# Side-chain replacements in a minibinder against RsfS

The target is RsfS, a ribosomal silencing factor from Gammaproteobacteria. The site combines a face of its β-sheet with adjoining loops and a helical stretch near the C-terminus.

Target sequence: MSVEVSPETLLKLVTASLGDGKAEDIRVLDVRGVTSITDYMVIASGRSVRQVKALVDRVIEAVRKKNIRPLGIEGANIGEWILIDYGDVVVHTMRPETRTFYQLEKLWDQSELGSDLATAKVDS

Starting binder, 65 residues in three helices: SNEVEETIESIKYLMGELRKAKKEGDEEKMIEDVAIMMYLIYLLPPKEKKEYKQLVKDLIKEVKQ

A model of the two together, with the target as the first chain:
């Protein structure tokens, strides 16, 4: 099965999936002028942790139909801000409250970047 | 590696952009800059990730005031 998908086609599929899921305030950032590591970032909001998780699942399912799987997913356990890494496209889905600058410090403190993803310690 | 160095350069550039966005009162750009930096830090090796996570956290605190 051919799975070659351009970054722009992947971007359109992601944004369409988010729109179908009723995501709010979908924004596409072309980051090629900032870094060579990825091409696009999509930022969107879901009204609740439940909707944020549902939007992420919807994107993953739609993109899987093209035989493409995420390279990584961060934040899914908490669901306040979930990152999906597709390489050329990165998807950020978050609650609107988290999308304010005032709340970013709190999220950054408990971010899954570089810390144990379970956040709760796993007893042996 | 050259990729780690490029990632760090991008983070430093975005830290400057965050300060500019604060001066201009552009909260949406501030959030976008942080979102990009969050991804770039996610890609760093453990030592650099810890270092830049702290540096950006300190910047976010500074910029809020």
């Amino acid at each position: 099965m051919s799975v070659e998908v351009s970054p722009e086609t992947l971007l359109k599929l992601v944004t369409a999936s988010l729109g179908d899921g009723k995501a709010e305030d979908i924004r596409v950032l072309d980051v090629r002028g900032v870094t060579s590591i990825t091409d696009y970032m999509v930022i969107a909001s879901g009204r609740s942790v439940r909707q944020v998780k549902a939007l992420v699942d919807r994107v993953i399912e739609a993109v899987r139909k093209k035989n493409i799987r995420p390279l990584g997913i961060e934040g899914a356990n908490i669901g306040e801000w979930i990152l999906i890494d597709y390489g050329d496209v990165v998807v950020h889905t978050m609650r609107p409250e988290t999308r304010t600058f005032y709340q970013l410090e709190k999220l950054w403190d408990q971010s899954e970047l570089g810390s144990d993803l379970a956040t709760a310690k796993v007893d042996s | 590696s050259n990729e780690v160095e490029e990632t760090i350069e991008s983070i430093k550039y975005l830290m400057g952009e965050l300060r500019k966005a604060k001066k201009e009162g552009d909260e949406e750009k501030m959030i976008e800059d942080v979102a990009i930096m969050m991804y770039l830090i996610y890609l760093l090796p453990p030592k650099e990730k810890k270092e830049y996570k702290q540096l950006v956290k300190d910047l976010i605190k500074e910029v809020k005031q």

All structures and binding effects here are computed rather than measured. Each variant is compared with its parent, the best design so far, which changes only when a variant outperforms it.

## 1. E32P/L43A

In binder helix 2, E32 forms a salt bridge with target R27 and touches L29, while L43 rests against target I37. On this prediction, the pair would make binding weaker. P32 keeps L29 but loses the bridge, and A43 hardly reaches I37. Proline may also strain the helix.

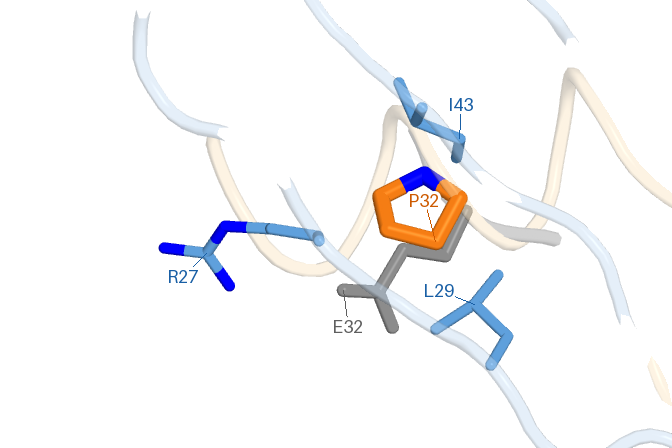
E32P near target R27, L29 and I43, with the old side chain gray, the new one orange and target residues blue. Each close-up shows one of several predicted models, with close polar atoms joined by dashes; the text counts only contacts that most of the models share.

## 2. Y39F/K64I

Binder Y39 lies against target T38, M41, L83 and V90 and hydrogen-bonds to D85. K64, in helix 3, touches target F101, hydrogen-bonds to the Y102 backbone and pairs with E105. The modelled interaction gains strength, and this variant becomes the parent. F39 loses the hydrogen bond but adds target I37, while I64 keeps only nonpolar contact with F101 and Y102. Both surroundings plausibly suit hydrophobic side chains, though neither replacement can be credited alone.

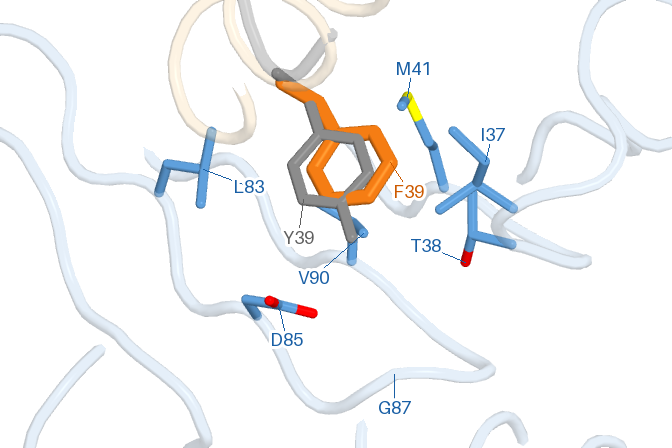
Y39F among target I37, T38, M41, L83, D85 and V90.

## 3. K53M/I60K

In helix 3, binder K53 touches target W108 and L113, and I60 covers target F101 and L104. Relative to the parent, predicted binding deteriorates sharply. M53 retains only W108. K60 leaves L104, gaining a salt bridge to E105 and a hydrogen bond to the Y102 backbone. These may be poor compensation for putting a charge on a hydrophobic patch, although M53 could share the blame.

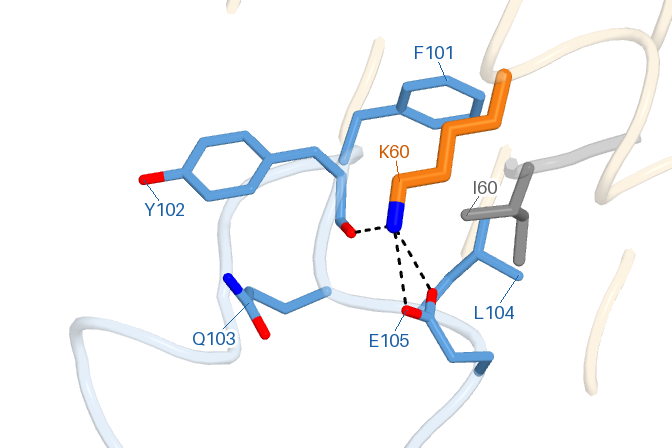
I60K beside target F101, Y102, L104 and E105.

## 4. M38A/K53H

Binder M38, in helix 2, sits among target W81, L83, H92, L107 and W108, the last of which K53 also touches. These replacements are expected to weaken binding. A38 reaches only the tryptophans, while H53 makes hydrogen bonds to W108. Space left empty at position 38 probably outweighs those bonds.

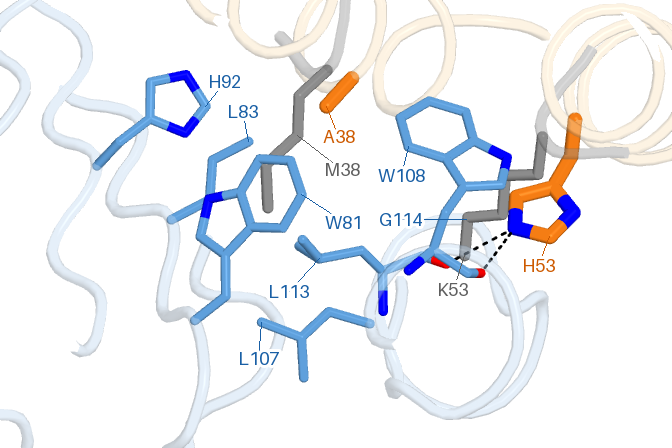
M38A and K53H near target W81, L83, H92, L107, W108 and G114.

## 5. I60M

Binder I60, which meets target F101 and L104, is now replaced alone. The computed interaction loses strength against the parent. M60 has the same partners, but binder M38 loses target L107, and a salt bridge from binder K49 to target E74 disappears. The more rigid, branched isoleucine may fit this patch better.

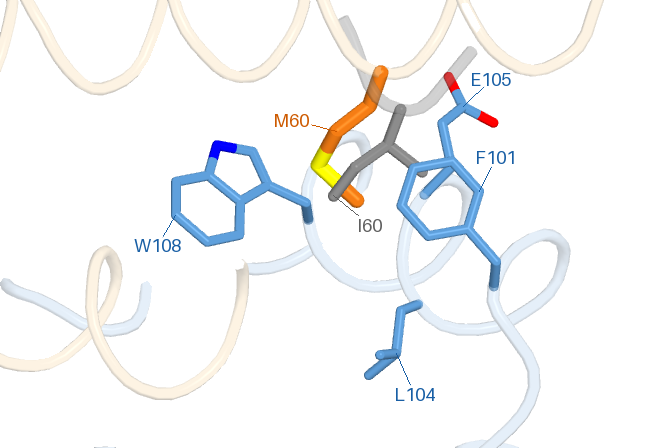
I60M beside target F101, L104, E105 and W108.

## 6. A35Y

Binder A35, in helix 2, nestles against target I43, W81 and H92, and its backbone hydrogen-bonds to H92. Predicted binding deteriorates. Y35 keeps that bond and extends to target M94 and the T98 backbone, but loses W81, as does binder V34. The ring seems too bulky for such a close approach to the sheet.

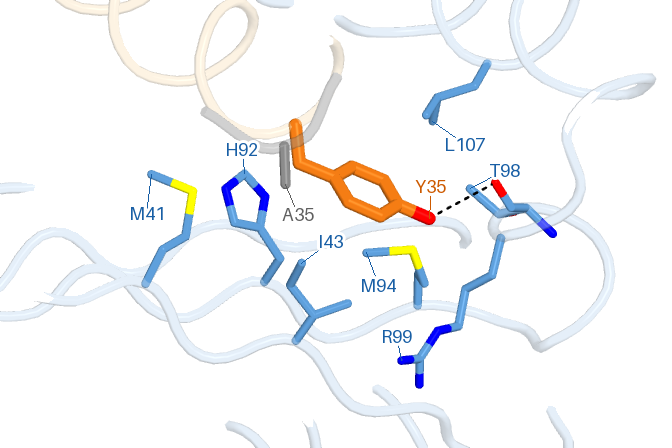
A35Y among target I43, H92, M94 and T98.

## 7. L43M/I64M

Binder L43 contacts target I37, and I64 contacts target F101 and Y102. On this prediction, the methionines would make binding weaker. Both keep those partners, so their own contacts do not explain the drop. Elsewhere, binder Y42 loses its hydrogen bond to target D85, which may contribute.

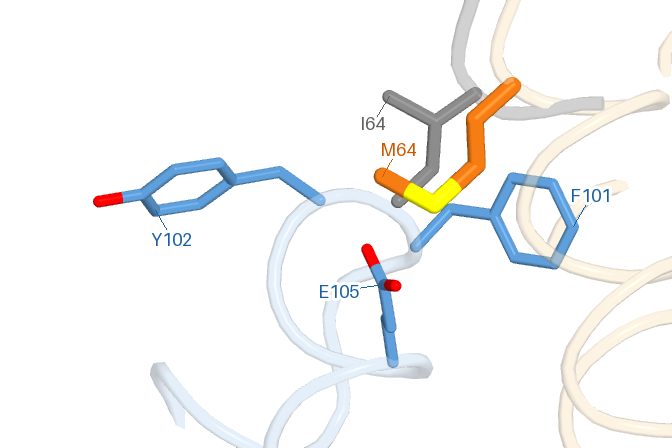
I64M beside target F101, Y102 and E105.

## 8. A35Q

This variant returns to binder A35, which faces target I43, W81 and H92. The modelled interaction loses a great deal of strength. Q35 retains I43 and the backbone bond, but its side chain lies against neither W81 nor H92. Together with tyrosine, this suggests little room here, and partly burying an amide may add to the cost.

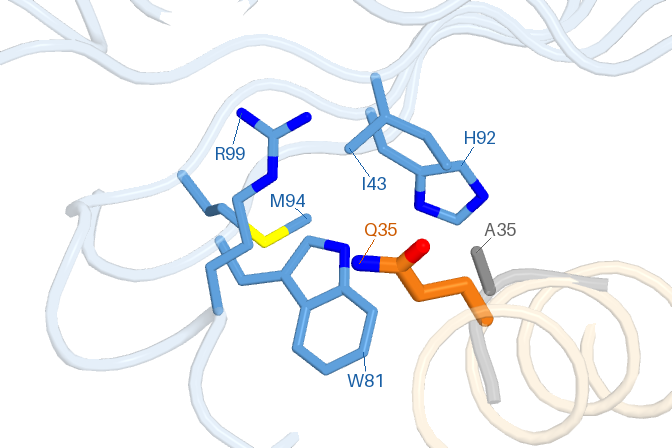
A35Q among target I43, W81, H92, M94 and R99.

## 9. F39Y/I64D

Binder F39 touches target I37, T38, M41, L83, D85 and V90, while I64 lies on target F101 and Y102. Predicted binding persists essentially unchanged, so the parent stays. Y39 keeps the same neighbours, and D64 only grazes F101 and Q103. New contacts from binder L18 and V34 to target F101 may compensate. The tie cautions against treating either F39 or I64 as essential.

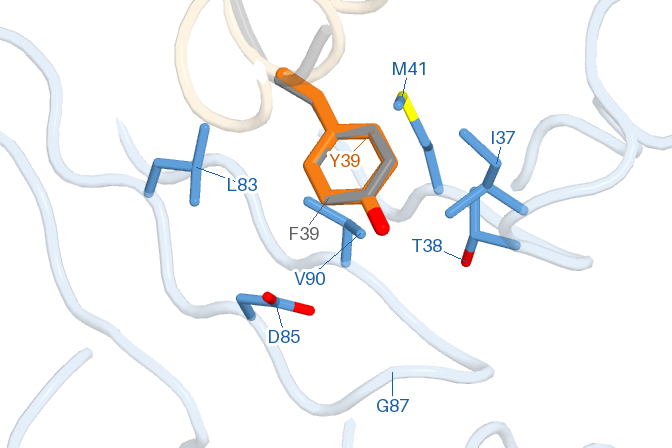
F39Y among target I37, T38, M41, L83, D85 and V90.

## 10. E28H

Binder E28, in helix 2, forms a salt bridge with target R27. Histidine is expected to make binding weaker. H28 still touches the arginine but cannot supply a negative charge, the likely reason for the loss.

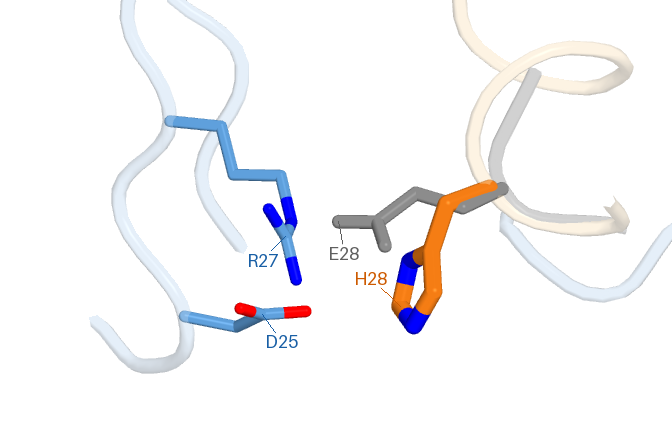
E28H near target D25 and R27.

## 11. V34P/K50I

Binder V34, in helix 2, contacts target W81 and L104, while K50 only brushes target L113. The computed interaction is far weaker than the parent's. I50 settles against L113, but P34 scarcely reaches either of valine's partners. Proline lacks the backbone NH that a helix needs and probably distorts this central segment.

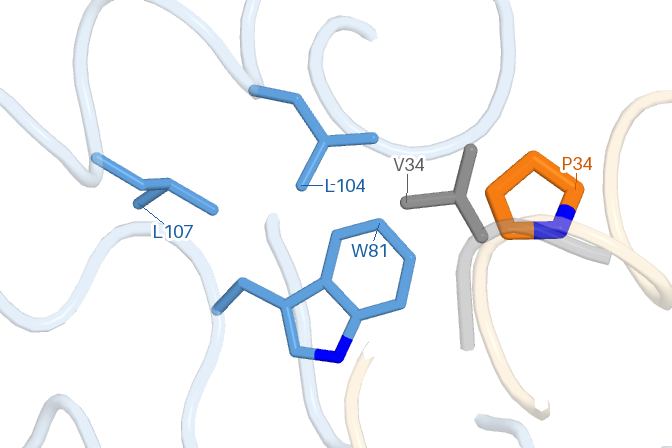
V34P near target W81, L104 and L107.

## 12. M38F/K50E

Binder M38 lies among target W81, L83, H92, L107 and W108, and K50 is at the fringe near target L113. Predicted binding stays about level, and the parent is retained. F38 gives up L107 but adds E74 and L113, while E50 has no lasting target contact. The pocket evidently accommodates a ring, though opposing effects could be hidden in the pair.

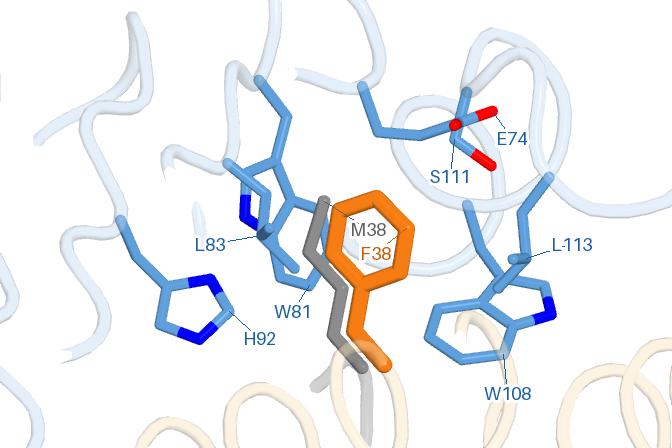
M38F among target E74, W81, L83, H92, W108 and L113.

## 13. E28D/K53R

Binder E28 pairs with target R27, and K53 touches target W108 and L113. On this prediction, the replacements would make binding little different, and neither is kept. D28 preserves the salt bridge. R53 stays on W108, with a backbone hydrogen bond to it. Conserving each charge probably preserves each role.

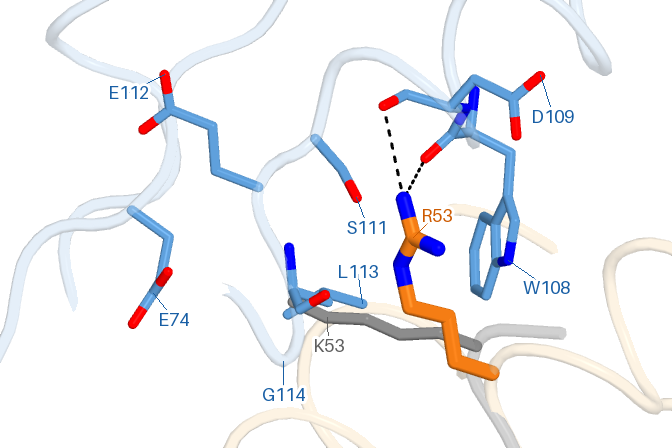
K53R near target W108, D109, E112 and L113.

## 14. M30L

Binder M30, in helix 2, leans on target F101. The modelled interaction keeps roughly the parent's strength, so M30 stays. L30 makes the same contact, suggesting that either hydrophobic side chain serves.

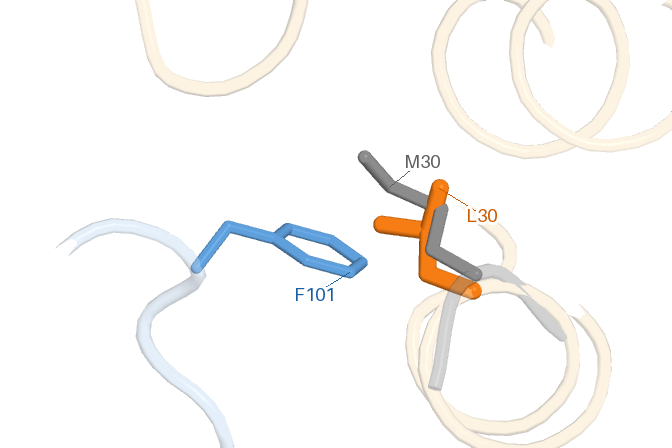
M30L beside target F101.

## 15. T7I/I36L

Binder T7, in helix 1, just grazes target I37, while I36, in helix 2, touches target V31 and M41. Predicted binding improves, making this the new parent. I7 now rests on I37, L36 adds target V34, and binder S10 gains a hydrogen bond to target T35. Better coverage of this hydrophobic loop is the likely benefit, though each replacement's share is unknown.

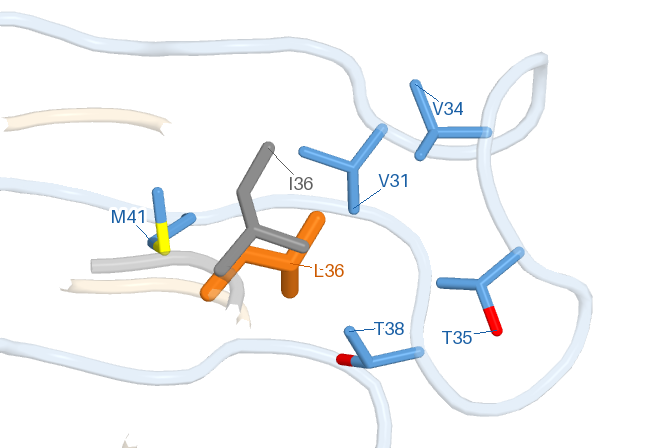
I36L among target V31, V34, T35, T38 and M41.

## 16. M38Y

In the new parent, binder M38 contacts target W81, L83, L107 and W108. Tyrosine is predicted to make binding stronger and is carried forward. Y38 keeps all these partners and adds E74 and H92. Its ring probably fills the pocket more completely. The hydroxyl may suit the polar rim, but it shows no hydrogen bond to the target.

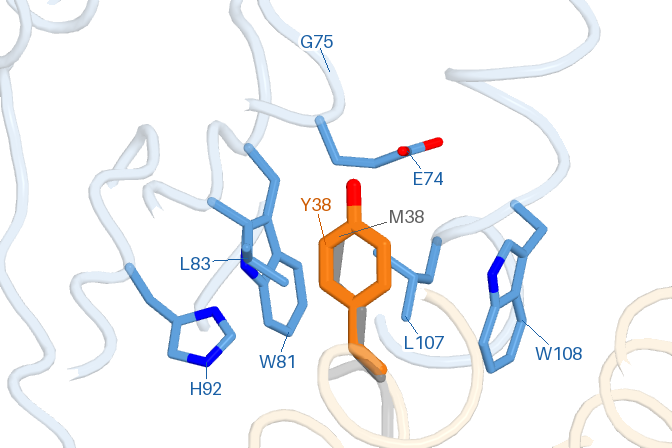
M38Y among target E74, W81, L83, H92, L107 and W108.

## 17. S10D

Binder S10, in helix 1, hydrogen-bonds to target T35. The computed interaction keeps about the same strength, and the parent stands. D10 retains the bond and lies against T35, so either small polar residue appears adequate.

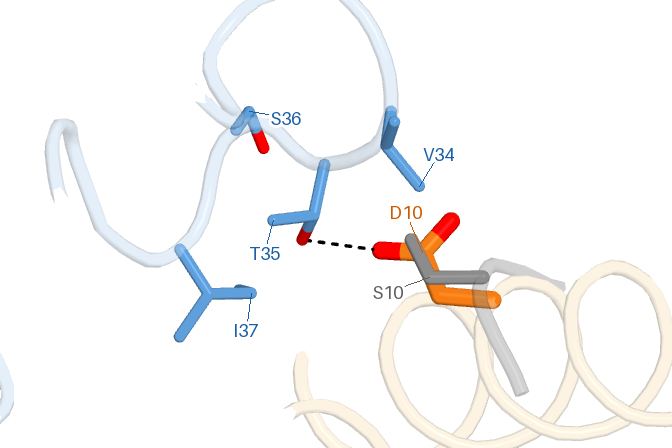
S10D beside target V34, T35, S36 and I37.

## 18. I64A

Binder I64 now touches target F101, Y102 and E105. Relative to the parent, predicted binding deteriorates, and I64 stays. A64 reaches only F101. Lost coverage may be responsible, but the tie in variant 9, with aspartate here and tyrosine at 39, suggests that the cost depends on context.

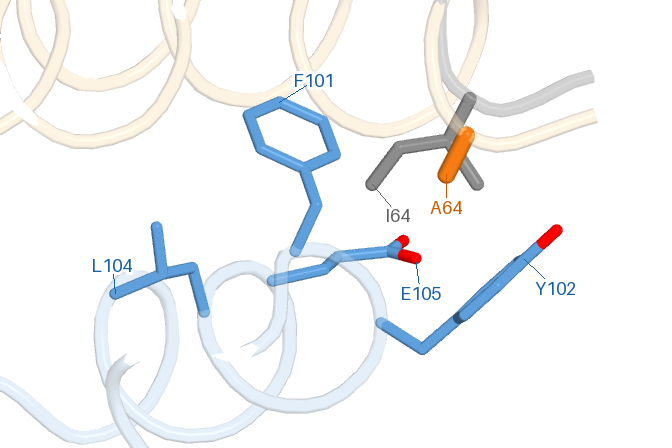
I64A beside target F101, Y102, L104 and E105.

## The resulting design

The best design is variant 16, which carries T7I/I36L/M38Y/Y39F/K64I. Its predicted binding is far better than the starting design's, and its interface is modelled with confidence.

Final sequence: SNEVEEIIESIKYLMGELRKAKKEGDEEKMIEDVALMYFLIYLLPPKEKKEYKQLVKDLIKEVIQ

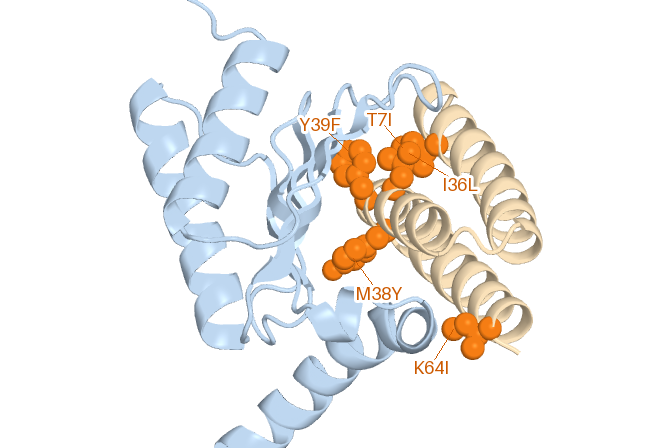
The final complex, with the target pale blue, the binder pale orange and side chains that differ from the start as orange spheres.

## What the predictions favor

Binder helix 2 carries the core of the interface. The predictions favor a small alanine at 35, close to target H92, and a large side chain at 38, best as tyrosine, among target W81, L83, L107 and W108. An aromatic ring at 39 covers target L83 and V90. Binder I7 and L36, favored as a pair, cover the target loop from V31 to I37.

On the target's helical patch around F101 and L104, the predictions favor isoleucine at binder position 60 and, less decisively, at 64, with methionine or leucine at 30. At the edges, they favor an acid at binder position 28 facing target R27, and accept serine or aspartate at 10.

The changes to avoid on these predictions are larger side chains at binder position 35, methionine at 60 and removal of the charge at 28. Prolines in helix 2, alanine at 38 and lysine at 60 also look unfavorable, though each appears only alongside another replacement. Extra hydrogen bonds or salt bridges do not rescue the variants here that give up a close hydrophobic fit.